The starting design was an antibody Fv set against a largely helical face of a UPF0033 domain-containing protein from Hyphomicrobiales. All structures and outcomes here were computed, and none was measured in a lab.

Target sequence: MASDPDIVDARGQKCPLPVLRMEKRLEALAPGARLVVLATDPIAKVDIPLHCRQNGHAVTFAQEAGVLRFEIVKNAG

Starting design: VH: EVQLVQSGAEVKKPGSSVKVSCKASGGESSSNIYSWVRQAPGQGLEWMGAILVIGGAANYAQKFQGRVTITADESTSTAYMELSSLRSEDTAVYYCARNDGSTLSFLYWGQGTLVTVSS VL: NFMLTQPHSVSESPGKTVTISCTRSSGDIAIFGAQWYQQRPGSAPTTVIYEGSNRPSGVPDRFSGSIDSSSNSASLTISGLKTEDEADYYCQSFETSYQEWIFGGGTKLTVL

Modelled complex:
């Protein structure tokens, strides 16, 4: 089994908290590391991908049962 | 109820710039997104770009990248759109639109600003 | 990039029901959402449906929206048509990869 990715659970939190928590966690991770961010604020569909694009992180997005799941790969930097 | 009030009509020459303002009369939140949408005579709606008020992060449609600048002043509840290097095909009604801080959807629309570009 | 395809025009008699379709060419419309805007001649757009099926305050309940995931489409349904419903209707959906709000080409509704 693959190891579980690092997770930031920002469900119930409003913009900008999900992005800020994502940024803080990414600072502690090595380049190329994977991070999952969970959110419920619809604004995160703009905020998180825009930040990732601006900083060269890869991101994919899925949504199930009202939960937004962002899978992020930190830039080699 | 939120009202978006835009600045008045403008007549511009090719090569110049225009800056349109959009003032909101309530319901301000740092999660507000202001969008700019234009409509050329007899044509459909065309999204130009948007700004997320918190952090000032703006994003633009690829067609307008490099010519459009969108800004917001949270203290005055006002968003701005500046379009540079104007051409005759930029003649259009320019609308601002805003969410309610909780959805990505445009829920409030300004009255529109006619910008006419003629030589 | 994706496209939203709407019929160019639709018509129906007062009191009847009309449905306007909006098909998204790629990406799941249920995830990216669908909004509907009404624009009467000479007026600014107003929002009649957001996030697939929600009505803003003040929009009559004869306006309804739905999503069909199998055809990747949204529909705006207007029952009990009134002459005041004669307008252009635009669907719109969101693109996460480039954070764009994309409009369909619009549908002219005629109430005869």
């Amino acid at each position: 089994m693959a190891s579980d990715p690092d997770i930031v659970d920002a469900r119930g939190q409003k913009c900008p908290l999900p992005v800020l928590r994502m940024e803080k966690r990414l600072e502690a991770l090595a380049p190329g590391a994977r991070l999952v961010v969970l959110a419920t604020d619809p604004i995160a569909k703009v905020d998180i991908p825009l930040h990732c694009r601006q900083n060269g992180h890869a991101v994919t997005f899925a949504q199930e049962a009202g939960v937004l799941r962002f899978e992020i790969v930190k830039n080699a930097g | 109820e939120v009202q978006l009030v835009q600045s008045g009509a403008e007549v511009k020459k090719p090569g110049s710039s225009v800056k349109v303002s959009c003032k909101a009369s309530g319901g301000e939140s740092s999660s507000n997104i202001y969008s700019w949408v234009r409509q050329a005579p007899g044509q459909g709606l065309e999204w130009m770009g948007a700004i997320l008020v918190i952090g000032g992060a703006a994003n633009y449609a690829q067609k307008f990248q490099g010519r459009v600048t969108i800004t917001a002043d949270e203290s005055t509840s006002t968003a701005y759109m500046e379009l540079s290097s104007l051409r005759s095909e930029d003649t259009a009604v320019y609308y601002c639109a805003r969410n309610d801080g909780s959805t990505l959807s445009f829920l409030y629309w300004g009255q529109g600003t006619l910008v006419t570009v003629s030589s | 990039n994706f496209m939203l395809t709407q019929p160019h025009s639709v018509s129906e008699s007062p009191g009847k029901t009309v449905t306007i379709s909006c098909t998204r060419s790629s990406g799941d419309i249920a995830i990216f959402g669908a909004q509907w805007y009404q624009q009467r001649p000479g007026s600014a757009p107003t929002t009649v449906i957001y996030e697939g099926s929600n009505r803003p305050s003040g929009v009559p309940d004869r306006f309804s929206g739905s999503i069909d995931s199998s055809s990747n489409s949204a529909s705006l349904t207007i029952s009990g048509l009134k002459t005041e419903d004669e307008a252009d209707y635009y669907c719109q959906s969101f693109e996460t990869s480039y954070q764009e709000w994309i409009f369909g080409g619009g549908t002219k509704l005629t109430v005869l």

Numbering is sequential along each chain and follows no antibody scheme. Binder residues are marked VH or VL.

Target V46 lay in the middle of the site, surrounded by VH L104 of CDR-H3 and by VL F94, VL Q99 and VL W101 of CDR-L3. CDR-H2 met target P16, D47, L50 and R53, while CDR-H1 touched target C15. CDR-L1 reached target K45 and the strand residues F61 and Q63. Each variant was compared with the parent sequence, meaning the best design up to that point.

## Variant 1: VL S97E

VL S97E, in CDR-L3, was predicted to weaken binding and was not kept. Serine and glutamate both only grazed target R53, so the new negative charge gained no salt bridge. The contacts did not explain the loss.

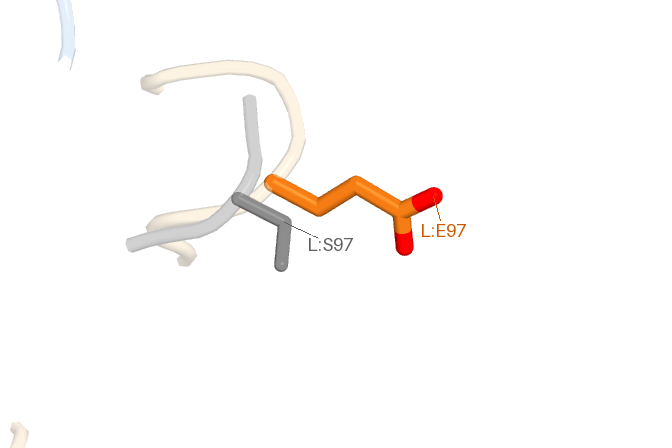
VL S97E is shown with the old side chain in gray and the new one in orange; target residues, blue in the close-ups, are too distant to be drawn here. Throughout, dashed lines are the polar contacts of just the one model drawn; the text follows the consensus of the predictions, so the two can differ.

## Variant 2: VH N59V

In CDR-H2, VH N59V was predicted to be tolerated, with no clear change, and the parent sequence stayed as it was. Asparagine had hydrogen-bonded to target R53, whereas valine rested against target L50. VH L52 also shifted its contact from target D47 to V46. The added hydrophobic contact may have roughly repaid the lost hydrogen bond.

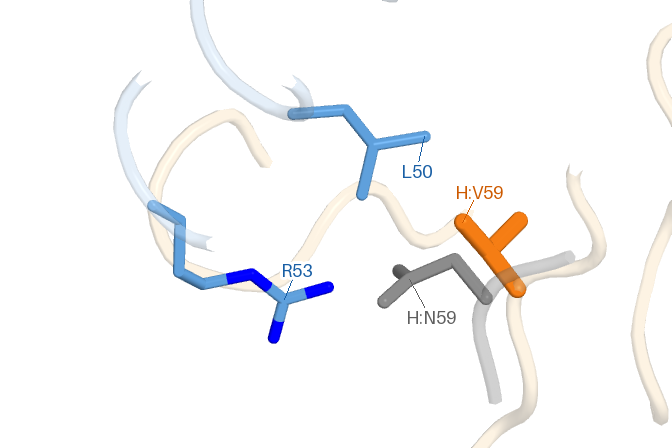
VH N59V is shown with target L50 and R53.

## Variant 3: VL I31E

VL I31E, in CDR-L1, gave a large predicted loss and was dropped. Isoleucine had lain against target F61 and Q63 and made a backbone hydrogen bond with target K45. With glutamate, the complex could not be modelled reliably. A carboxylate is costly to strip of water and was probably a poor partner for the phenyl ring.

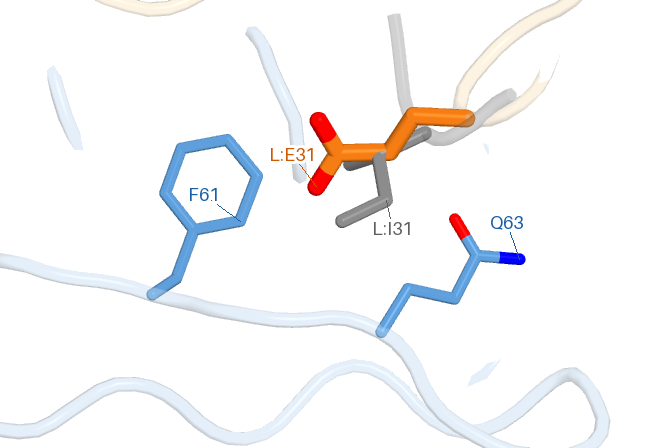
VL I31E is shown beside target F61 and Q63.

## Variant 4: VL F94Y

The CDR-L3 mutation VL F94Y was predicted to be severely damaging, so phenylalanine stayed. Its ring had pressed against target K45 and V46, while the variant had no dependable binding geometry. Tyrosine adds only a hydroxyl, which suggested that this spot lacked either the room or a hydrogen-bond partner for one.

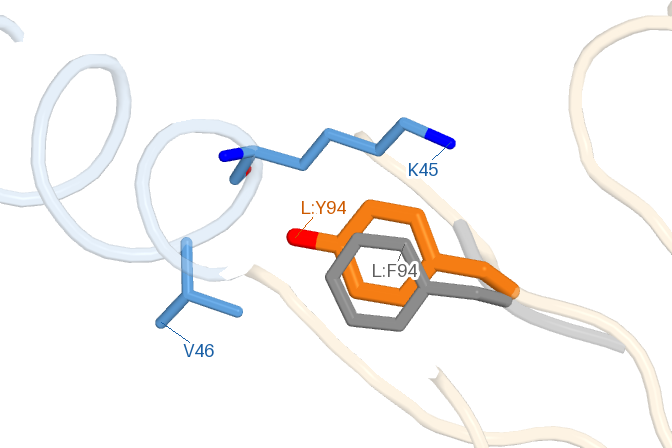
VL F94Y is laid onto the parent's pose, with target K45 and V46.

## Variant 5: VH L52R

VH L52R, in CDR-H2, was predicted to weaken binding greatly and was discarded. Leucine had contacted target D47, yet putting a positive charge at this position left the Fv's placement uncertain. Arginine may have been too large and polar for the space, whatever attraction the nearby acid offered.

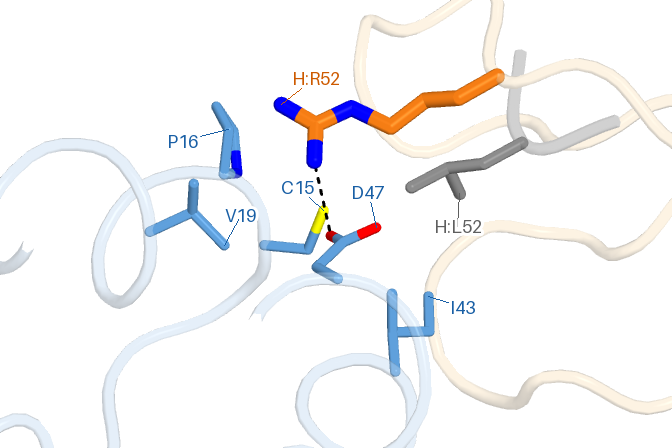
VH L52R is shown among target C15, P16, V19, I43 and D47.

## Variant 6: VL W101L

A large predicted loss followed VL W101L in CDR-L3, and tryptophan was retained. It had formed part of the wall around target V46, and no trustworthy complex emerged without it. Leucine is also hydrophobic, but it probably could not fill the space left by the broad indole ring.

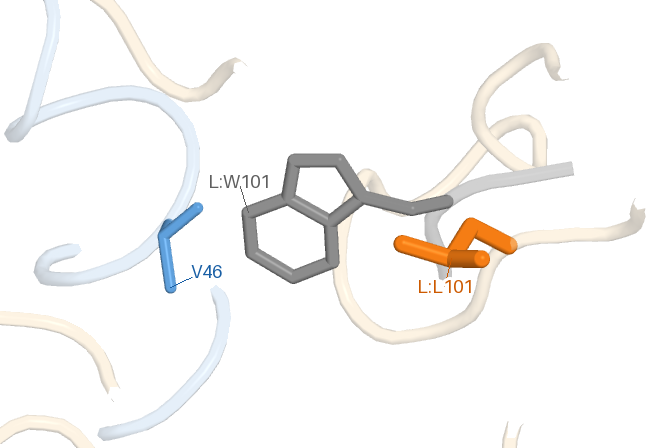
VL W101L is shown with target V46.

## Variant 7: VH L104A

VH L104A, in CDR-H3, was predicted to be very harmful and was set aside. Leucine had nestled among target P42, I43, K45 and V46. The alanine variant could not be placed with any certainty, plausibly because a lone methyl group left this helical patch uncovered.

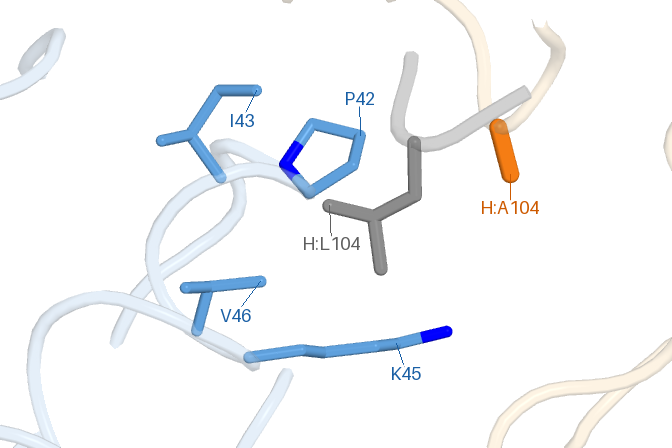
VH L104A is laid onto the parent's pose, with target P42, I43, K45 and V46.

## Variant 8: VH L52H

Predicted binding fell sharply with VH L52H in CDR-H2, so leucine remained. Its contact with target D47 gave way to an unresolved interface. Histidine and arginine are both bulkier and more polar than leucine, and their shared result suggested that a modest nonpolar side chain suited this position.

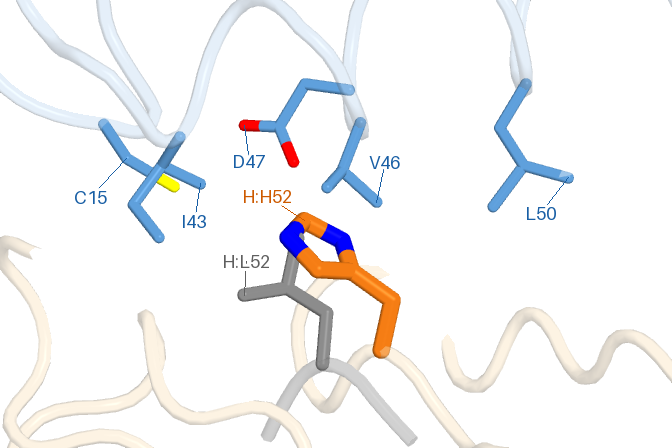
VH L52H is shown among target C15, I43, V46, D47 and L50.

## Variant 9: VH T103V

VH T103V, in CDR-H3, was predicted to be highly damaging and was not adopted. Threonine had only brushed target I43, yet exchanging its hydroxyl for a methyl left no reliable binding mode. So faint a contact did not explain this, although the hydroxyl may have helped to shape the loop.

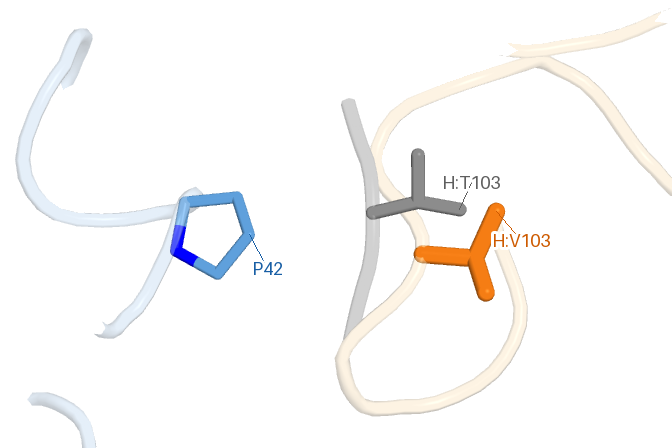
VH T103V is laid onto the parent's pose, beside target P42.

## Variant 10: VH S102F

Also in CDR-H3, VH S102F brought a large predicted loss and was dropped. Serine had sat at the fringe of target P42, and with phenylalanine the arrangement of the complex became uncertain. The ring may have crowded the target or distorted the loop that carried VH L104.

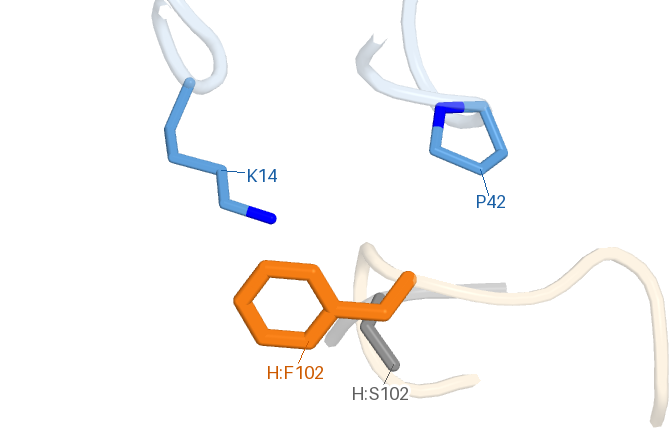
VH S102F is laid onto the parent's pose, with target K14 and P42.

## Variant 11: VH L104W

VH L104W was predicted to weaken binding severely, and CDR-H3 kept its leucine. No credible fit replaced the earlier one against target P42, I43, K45 and V46. Together with the alanine result, this pointed to a site with a narrow size preference, probably underfilled by alanine and overfilled by tryptophan.

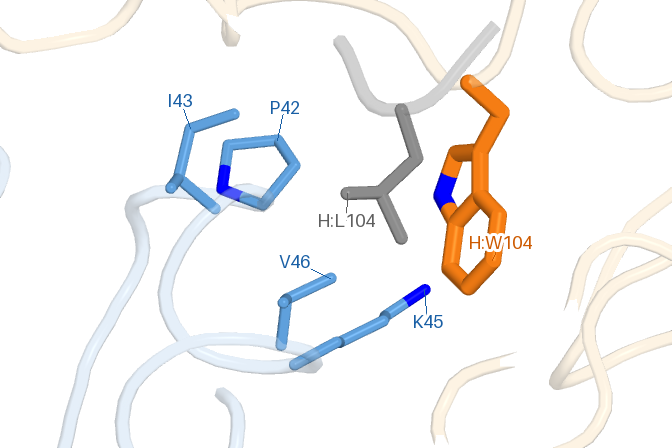
VH L104W is laid onto the parent's pose, against target P42, I43, K45 and V46.

## Variant 12: VH A57D

The CDR-H2 mutation VH A57D was predicted to be very harmful and was discarded. Alanine had touched target L50, while the aspartate variant had no well-defined position on the target. A short acidic side chain would put its charge beside that leucine and might also be repelled by target D47.

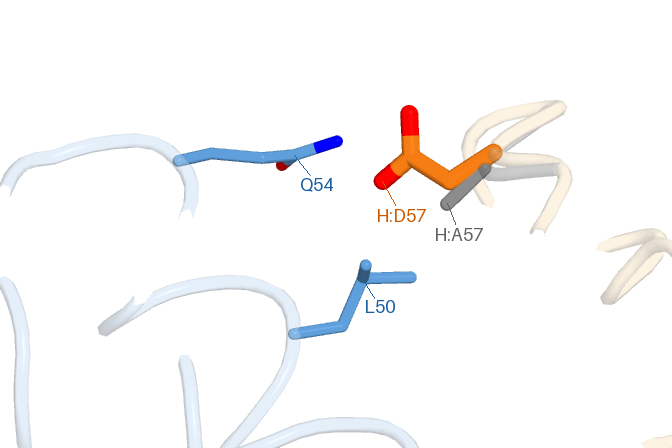
VH A57D is laid onto the parent's pose, with target L50 and Q54.

## Variant 13: VL Q99L

VL Q99L, in CDR-L3, was predicted to strengthen binding and entered the parent sequence. Glutamine had lain across target V46, P49 and L50 and hydrogen-bonded to target R53. Leucine kept only the contacts with target P49 and L50. Matching this nonpolar surface with a nonpolar side chain apparently mattered more than the interactions given up.

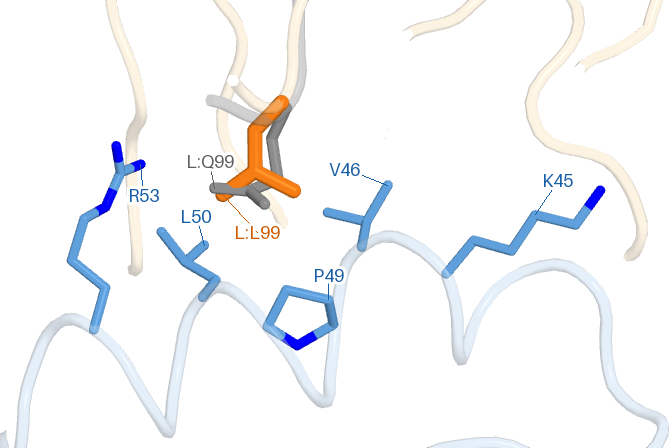
VL Q99L is shown with target K45, V46, P49, L50 and R53.

## Variant 14: VH S31Y

In CDR-H1, VH S31Y produced a predicted loss and was not carried forward. Serine had contacted target C15, and tyrosine extended to target P16 in the same loop. The wider contact did not account for the decline, though accommodating the large ring may have had a cost.

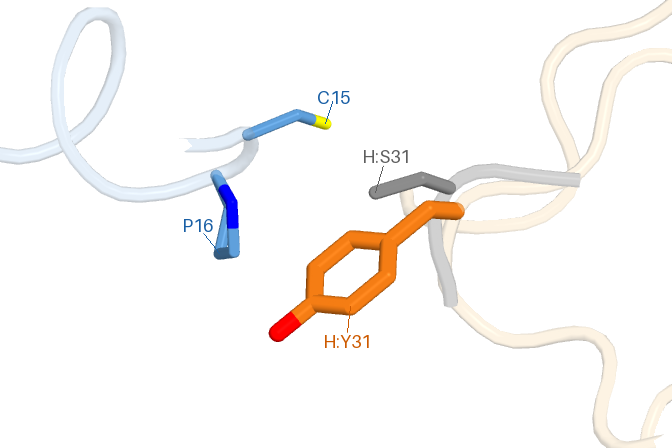
VH S31Y is shown beside target C15 and P16.

## Variant 15: VL L99F

VL L99F was predicted to be strongly damaging, so leucine stayed in CDR-L3. Phenylalanine preserved the contacts with target P49 and L50 and added target R53, which alone gave no reason for a loss. A rigid, flat ring may have fitted this helical surface less well than a compact aliphatic group.

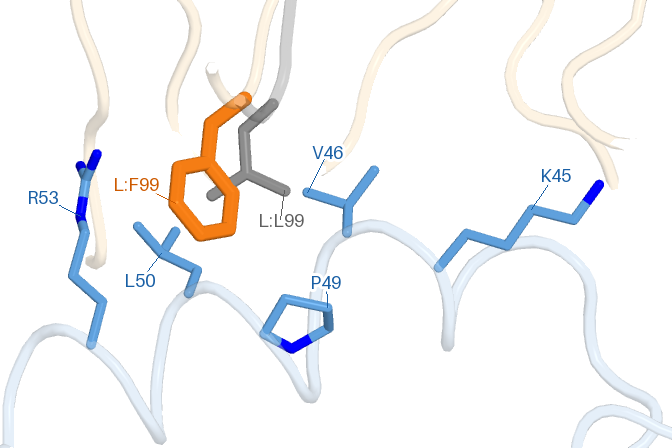
VL L99F is shown with target K45, V46, P49, L50 and R53.

## Variant 16: VL L99M

At the same position, VL L99M was predicted to weaken binding and was set aside. Methionine still met target L50 and reached target V46 and R53, but it lost leucine's contact with target P49. Its flexible, unbranched chain may have been costlier to hold in place.

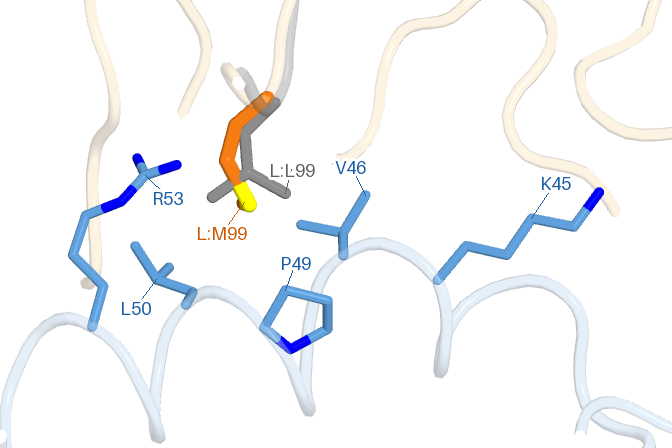
VL L99M is shown beside target K45, V46, P49, L50 and R53.

## Variant 17: VH A57K

VH A57K, in CDR-H2, gave a predicted gain and joined VL Q99L in the parent sequence. Lysine maintained alanine's contact with target L50 and added a salt bridge to target D47. Its hydrocarbon stem could cover the leucine while its charged tip reached the acid. The opposite result with aspartate supported a preference for positive charge here.

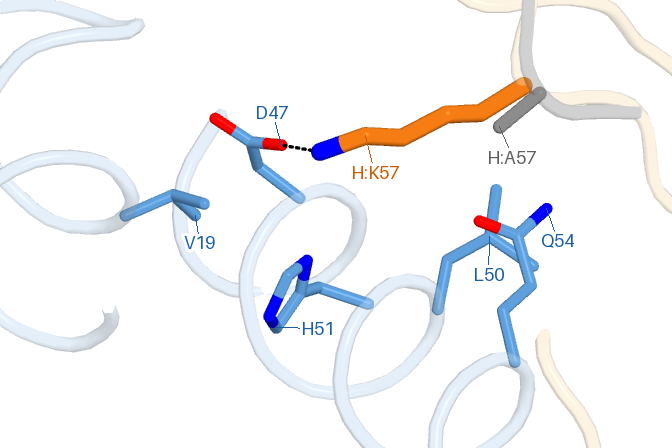
VH A57K is shown among target V19, D47, L50, H51 and Q54.

## Variant 18: VL L99I

In CDR-L3, VL L99I was predicted to be advantageous and was kept. Isoleucine retained leucine's contacts with target P49 and L50 and also reached target V46. Because the two side chains are isomers, the gain probably came from shape, with a branch nearer the backbone suiting the patch better.

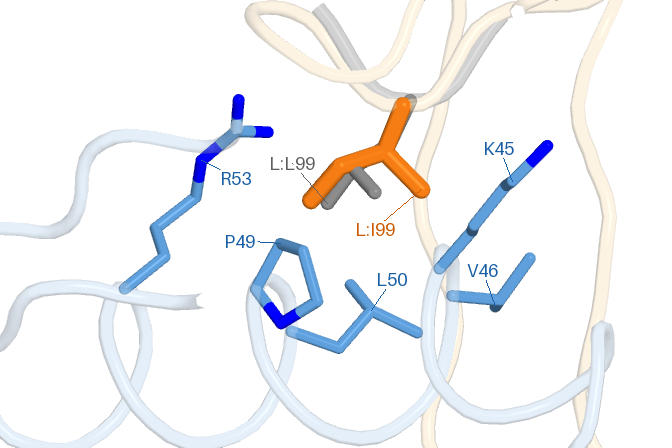
VL L99I is shown with target K45, V46, P49, L50 and R53.

## The final design

The best design overall had this sequence: VH: EVQLVQSGAEVKKPGSSVKVSCKASGGESSSNIYSWVRQAPGQGLEWMGAILVIGGKANYAQKFQGRVTITADESTSTAYMELSSLRSEDTAVYYCARNDGSTLSFLYWGQGTLVTVSS VL: NFMLTQPHSVSESPGKTVTISCTRSSGDIAIFGAQWYQQRPGSAPTTVIYEGSNRPSGVPDRFSGSIDSSSNSASLTISGLKTEDEADYYCQSFETSYIEWIFGGGTKLTVL

It differed from the start by VH A57K and VL Q99I and was predicted to bind far better, with a confidently modelled interface. The cluster around target V46 persisted and now included VH I33. VL F32 and VL T96 joined VL I31 at target F61, and target R53 made a hydrogen bond with VH N59 and a backbone hydrogen bond with VL Y98.

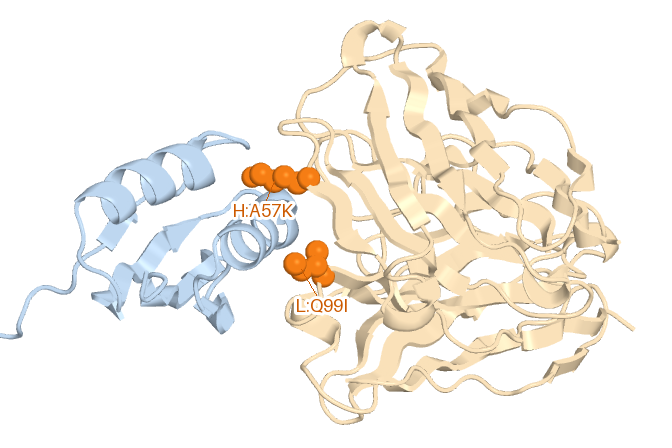
The whole final complex is shown with the target in pale blue, the binder in pale orange and the side chains that differ from the start as orange spheres.

## What this target wants from a binder

The predictions favored closely fitted hydrophobic cover for the target's helical surface from P42 to L50. This meant leucine at VH 104, phenylalanine at VL 94, tryptophan at VL 101 and a branched aliphatic residue at VL 99, where isoleucine did best. Around that core they favored leucine at VH 52, isoleucine at VL 31 against target F61, and lysine at VH 57 to pair with target D47. VH 59 accepted either asparagine or valine.

They disfavored acidic residues at VL 31, VL 97 and VH 57, and larger polar ones at VH 52. Introducing aromatic rings at VH 31, VH 102, VH 104 or VL 99 also lowered predicted binding, as did shrinking VH L104 or VL W101. Even the conservative VL F94Y and VH T103V were very costly in the models. A longer list of contacts was an unreliable guide, and the predicted gains appeared to come from side chains whose size, shape and charge suited the target surface beside them.